Scientist: The target is the HTH-type transcriptional repressor YtrA from Streptomyces: MVVFRIERRSGMPAYLQIVHQVEQALRMGALAEGDKLPTAAQVAATTKVNPNTTLKAYRELERLELVEVRQGSGTFITRSLATPQTAPESPLRGRLGEWMREAREQGMTADDVTTLFDTVLGEAYPGIAPRPAHVPAN

The starting nanobody, numbered sequentially along its chain, is: QVQLQESGGGLVEAGGSLRLSCLGSGLISSLTFYGWFRQAPGKEREFVASIIVGIGSTNYADSVKGRFTISRDNAKNTVYLQMSSLKPEDTAVYYCAGYDYRFRPVWGQGTQVTVSS

Colleague: All structures and binding effects here are predicted by computation rather than measured.

Scientist: What does S30N+Y99R do? Ser30 in the binder's CDR1 rests against target Ile128, while Tyr99 in CDR3 contacts target Ser10 and Met12 and hydrogen-bonds to Ser10's backbone.

Colleague: It is predicted to impair binding severely, and no reliable pose emerges. Charged arginine may be a poor substitute for a ring lying against methionine, though either edit could be responsible.

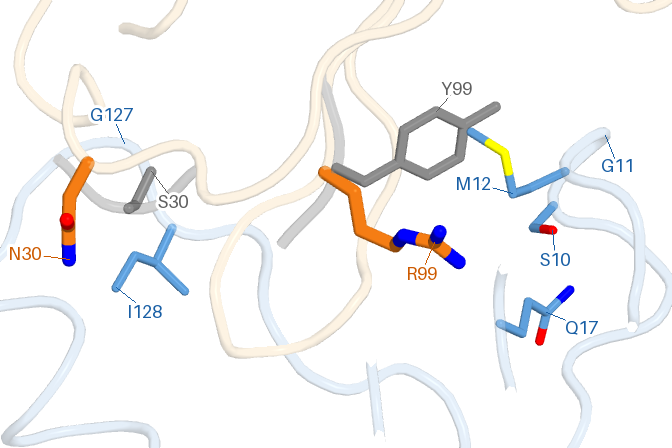
Y99R and S30N are laid onto the earlier pose near target Ser10, Met12 and Ile128, with old side chains gray, new ones orange and target residues blue. Dashes in these pictures mark polar contacts in a single prediction; the text counts only contacts that most of the models share.

Scientist: And S57K+R104K? Ser57 in CDR2 touches target Leu64, and Arg104 in CDR3 hydrogen-bonds to the backbone of target Ala129 and Pro130.

Colleague: The modelled interface deteriorates. The binder's placement is uncertain, so I can only suggest that a long, charged lysine fits poorly beside that leucine.

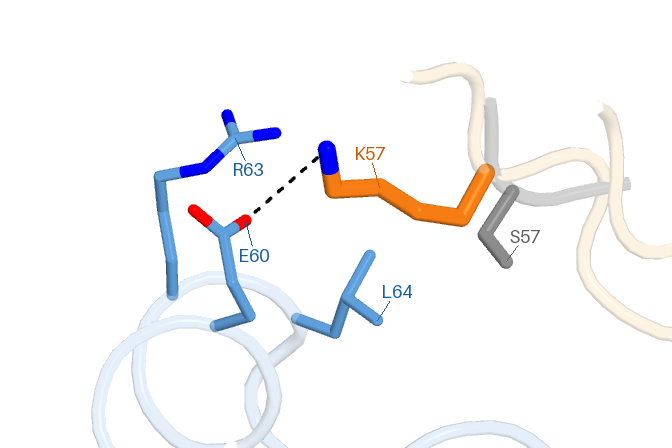
S57K is shown with target Glu60, Arg63 and Leu64.

Scientist: What about L27V+I55Y+R104T? Besides Arg104's backbone bonds, this affects Leu27 in CDR1, against target Tyr125 and Pro126, and Ile55 in CDR2, against target Glu23.

Colleague: Predicted binding is about the same, so the starting design stays. Val27 keeps only Pro126, and Thr104 has no stable partner, but Tyr55 hydrogen-bonds to target Arg79 and meets Leu81. Gains may offset losses.

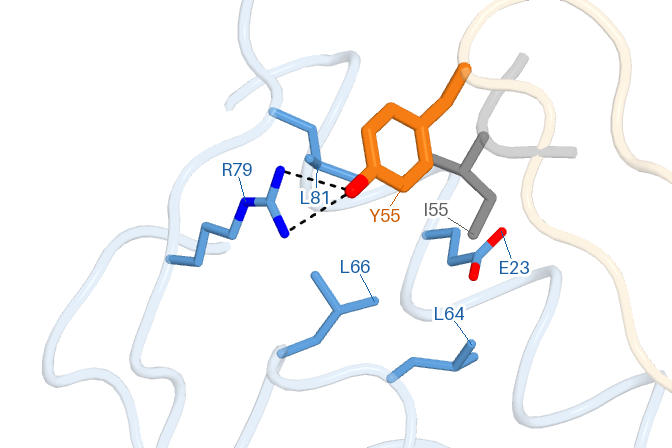
I55Y is shown with target Glu23, Arg79 and Leu81.

Scientist: Then F33I+N59I+F103Q? In CDR1, Phe33 touches target Met12 and His20. In CDR2, Asn59 touches target Leu16 and hydrogen-bonds to Glu60. In CDR3, Phe103 spans target Glu7, Gln17, His20 and Gln21.

Colleague: Together they are predicted to be harmless, without being helpful. Ile33 keeps both partners, Ile59 trades Glu60 for target Val19, and Gln103 retains Gln17 and His20. Neither ring seems indispensable.

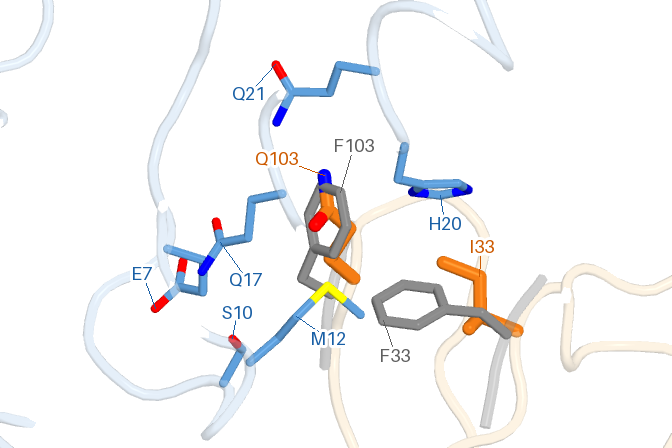
F103Q and F33I are shown with target Met12, Gln17, His20 and Gln21.

Scientist: How does F33M+T58R fare? Phe33 lies against Met12 and His20, and Thr58 in CDR2 makes a backbone hydrogen bond with target Arg63.

Colleague: It is predicted to improve binding and becomes the best design so far. Met33 keeps the same partners, Arg58 has no lasting contact, and binder Pro105 now meets target Ser10. Flexible methionine may fit more comfortably than a ring, but the contacts don't establish which edit helps.

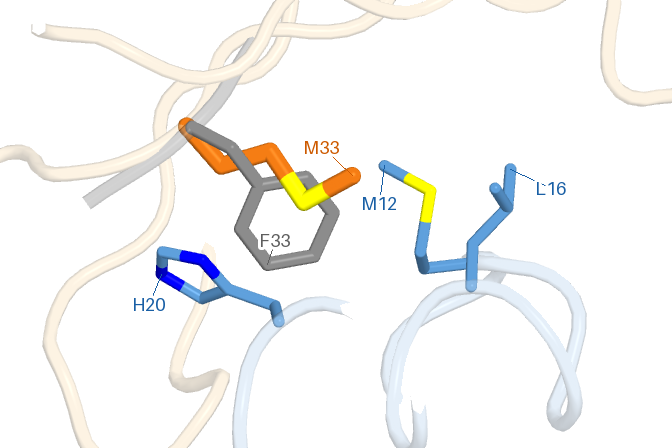
F33M is shown with target Met12, Leu16 and His20.

Scientist: Building on that, what about Y99F+Y101N+R102T in CDR3? Tyr99 bonds to the target's Ser10 backbone, Tyr101 grazes target Gln24, and Arg102 grazes target Glu7 and Thr114.

Colleague: This variant is predicted to be harmful. The pose shifts, and Phe99 keeps only Met12, while Asn101 and Thr102 make marginal contact. Losing the tyrosine hydroxyl is a plausible cost, even though binder Phe103 gains a backbone bond with Ser10.

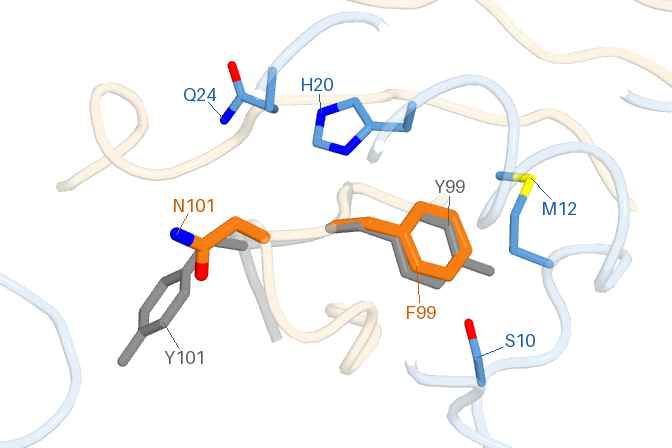
Y99F and Y101N are shown with target Ser10, Met12, His20 and Gln24, with the old binder laid onto the new pose.

Scientist: And S50D+D100Y+V106I? Ser50 in CDR2 touches target Met12. In CDR3, Asp100 brushes target Ile128 and Val106 has no regular partner.

Colleague: The modelled interface deteriorates sharply, leaving no dependable pose. Burying aspartate's charge against methionine could be costly, as could the added bulk in CDR3.

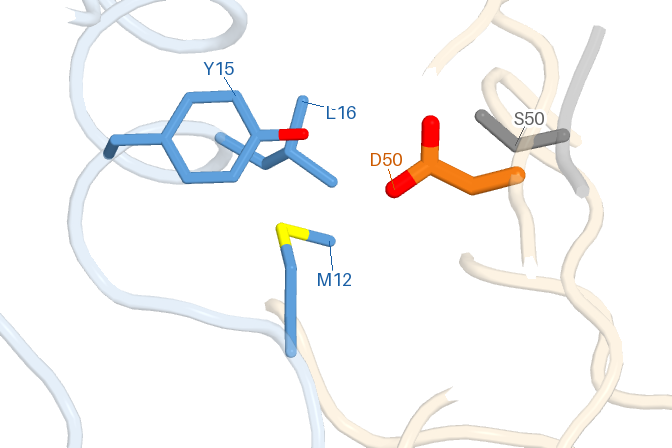
S50D is shown with target Met12, Tyr15 and Leu16.

Scientist: What happens with G35V+S50A+Y101R? Gly35 in CDR1 only skims target Met12, Ser50 rests against it, and Tyr101 skims target Gln24.

Colleague: It is predicted to impair binding. Val35 makes no consistent contact, Ala50 just brushes target Leu16, and Arg101 still only grazes Gln24. The binder's framework residues Phe37 and Phe47 also lose Met12, suggesting that the pocket around it is disturbed.

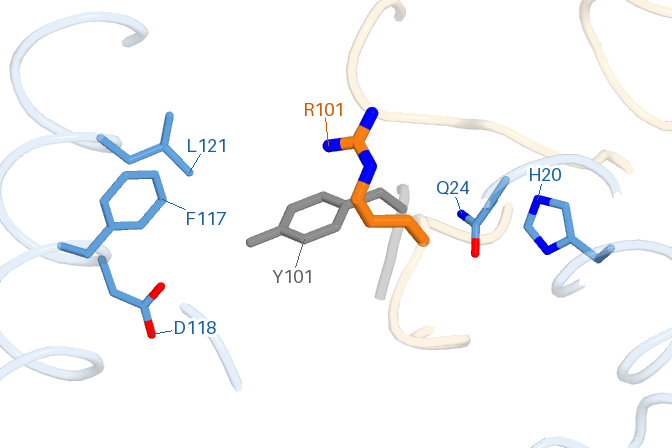
Y101R is shown with target His20, Gln24 and Asp118.

Scientist: How about S30G+N59Q+F103Y? At this point Ser30 touches target Ile128, Asn59 touches target Leu16, and Phe103 touches target Glu7, Gln17 and His20.

Colleague: The combination is predicted to be harmful. Gln59 keeps Leu16, and Tyr103 hydrogen-bonds to His20 while trading Gln17 for Gln21. Gly30 hardly reaches Ile128, and binder Ser57 loses target Leu64. The new bond may not repay the lost packing.

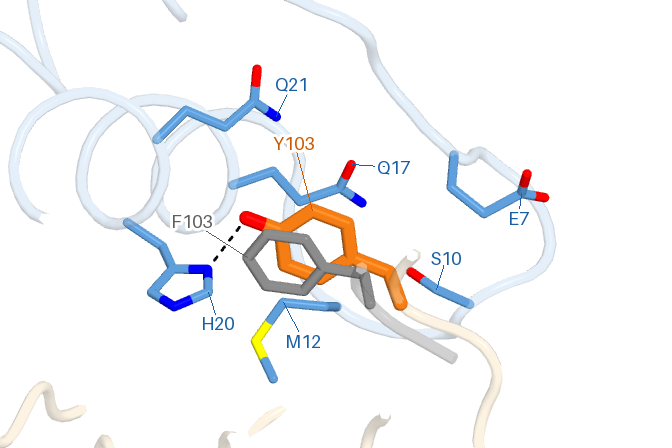
F103Y is shown with target Glu7, Gln17, His20 and Gln21.

Scientist: And S30G+Y101V, changing the serine against target Ile128 and the tyrosine that brushes target Gln24?

Colleague: The modelled interface is about as good as before, and the best design so far stays. Gly30 loses its contact, and Val101 only skims target His20 and Gln24. Both original side chains look dispensable, so S30G probably doesn't explain the previous decline.

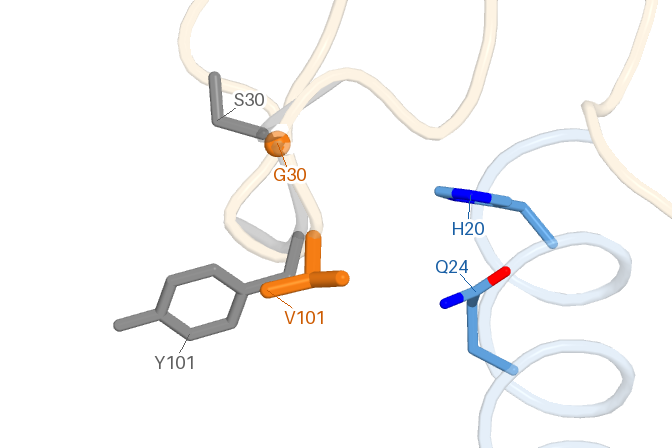
Y101V and S30G are shown with target His20 and Gln24, with the old binder laid onto the new pose.

Scientist: What of T32V+Y101F+F103Y? Thr32 in CDR1 hydrogen-bonds to target His20, Tyr101 grazes Gln24, and Phe103 meets Glu7, Gln17 and His20.

Colleague: It is predicted to impair binding. Val32 touches His20 but cannot bond through its side chain. Phe101 reaches target Leu121 and Ile128, and Tyr103 bonds to His20 and Gln21. However, the pose shifts and binder Phe47 and Ser50 lose target Met12, which may outweigh those gains.

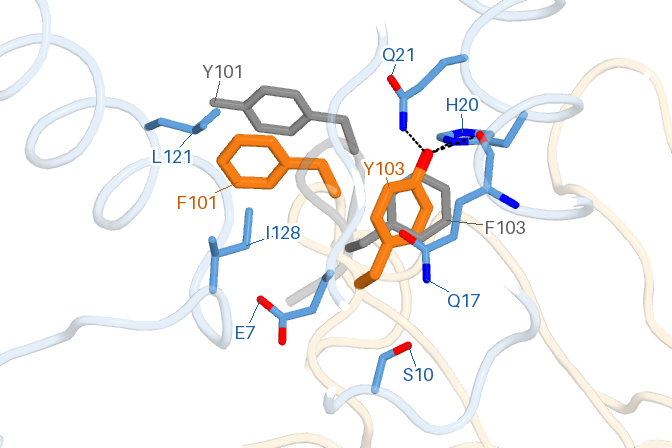
F103Y and Y101F are shown with target His20, Gln21, Leu121 and Ile128.

Scientist: And G54S+Y101S+F103L? Gly54 in CDR2 lightly touches target Arg27, Tyr101 brushes Gln24, and Phe103 again starts against Glu7, Gln17 and His20.

Colleague: The modelled interface improves, making this the best design so far. In a shifted pose, Ser54 hydrogen-bonds to target Glu23, Ser101 settles against Gln24, and Leu103 keeps Gln17 and His20. Binder Ile52 gains Glu23, and Ile55 gains target Leu81. Smaller CDR3 side chains may let the loops sit closer, though no edit can be credited alone.

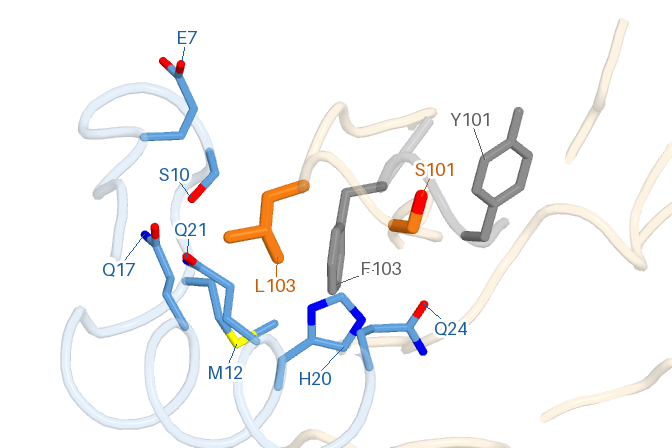
F103L and Y101S are shown with target Gln17, His20 and Gln24.

Scientist: From there, what does M33L+N59L+L103Q do? Met33 touches target Met12 and His20, Asn59 touches Leu16 and bonds to Glu60, and Leu103 touches Gln17 and His20.

Colleague: It is predicted to be very harmful. Leu33 keeps its partners, Leu59 loses the hydrogen bond, and Gln103 touches only target Gln21. Binder Ser50 loses Met12 and Ile52 loses His20, although Arg102 gains a salt bridge to target Asp118. Similar edits were tolerated together earlier, so the loosened packing may depend on side-chain shape and the surrounding loops.

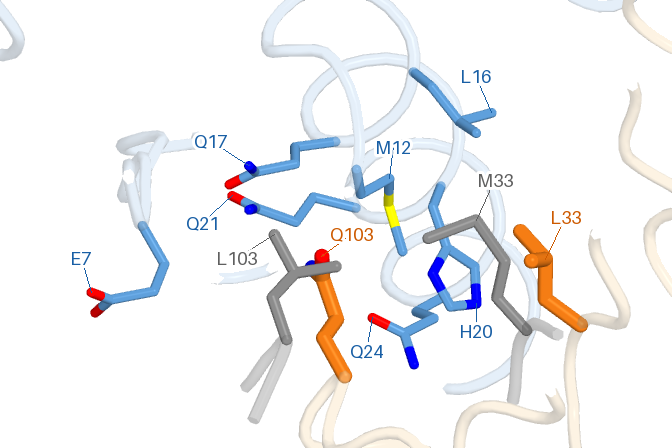
L103Q and M33L are shown with target Met12, Gln17, His20 and Gln21.

Scientist: What about L27P+S57P+P105K? Leu27 now rests on target Ile128, Ser57 on target Leu64, and Pro105 in CDR3 grazes target Ser10.

Colleague: The modelled interface deteriorates greatly, with no trustworthy pose. Proline restricts the backbone, so adding or removing it could reshape any of these loops.

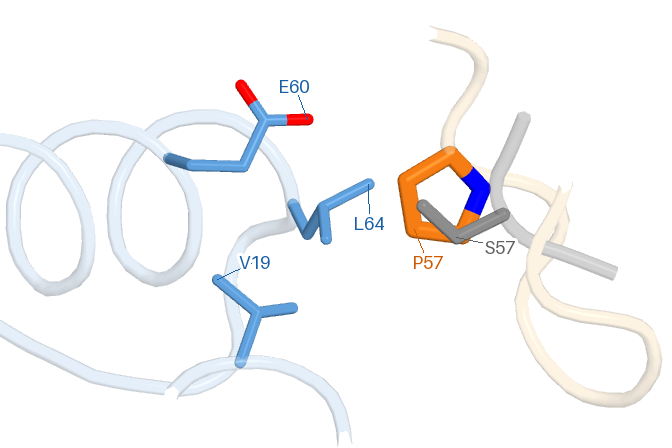
S57P is shown with target Val19, Glu60 and Leu64.

Scientist: And N59F+D100E+P105G? Asn59 has its contacts with target Leu16 and Glu60, Asp100 skims target His20, and Pro105 skims Ser10.

Colleague: This is predicted to impair binding. Phe59 touches both partners without the hydrogen bond, Glu100 remains marginal, and Gly105 brushes target Arg131 and Ala133. The pose shifts and binder Leu103 loses His20, perhaps because of the bulky ring or a more flexible CDR3.

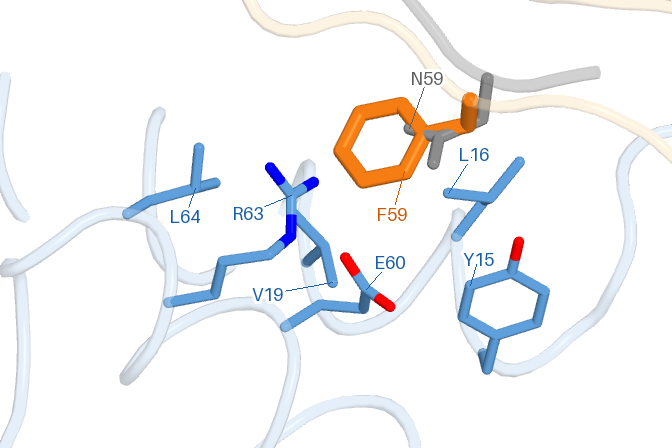
N59F is shown with target Leu16, Val19 and Glu60.

Scientist: Which design is best overall?

Colleague: The one carrying F33M+T58R and G54S+Y101S+F103L. It is predicted to bind far better than the start, with moderate confidence in its interface: QVQLQESGGGLVEAGGSLRLSCLGSGLISSLTMYGWFRQAPGKEREFVASIIVSIGSRNYADSVKGRFTISRDNAKNTVYLQMSSLKPEDTAVYYCAGYDSRLRPVWGQGTQVTVSS

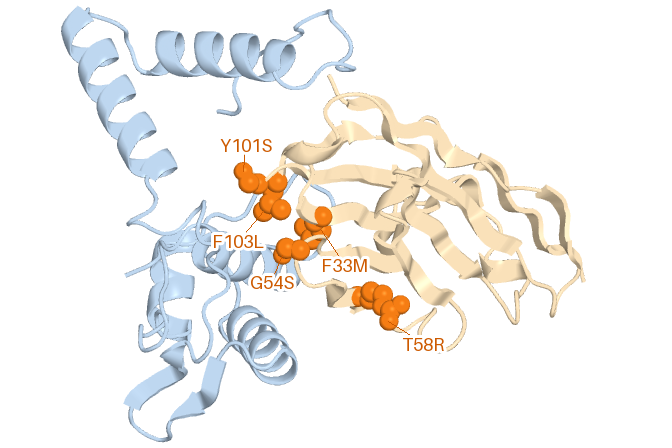
The final complex shows the target in pale blue, the binder in pale orange and side chains that differ from the start as orange spheres.

Scientist: So what does this target want from a binder?

Colleague: The predictions favor enclosing target Met12 with uncharged side chains: the binder's Met33, Phe37, Phe47, small Ser50 and Tyr99, whose hydroxyl can reach the target's Ser10 backbone. Around target His20, they favor hydrogen bonding from Thr32 and nonpolar packing from Met33, Ile52 and Leu103. Small polar residues suit the edges, with binder Ser54 at target Glu23, Ser101 at Gln24, Ser57 at Leu64 and Asn59 at Glu60.

Since edits always come in groups, the cautions are inferences. The predictions argue against new charges beside Met12, lysine or proline at binder position 57, tyrosine at 103, and extra contacts gained at the expense of packing around Met12 and His20.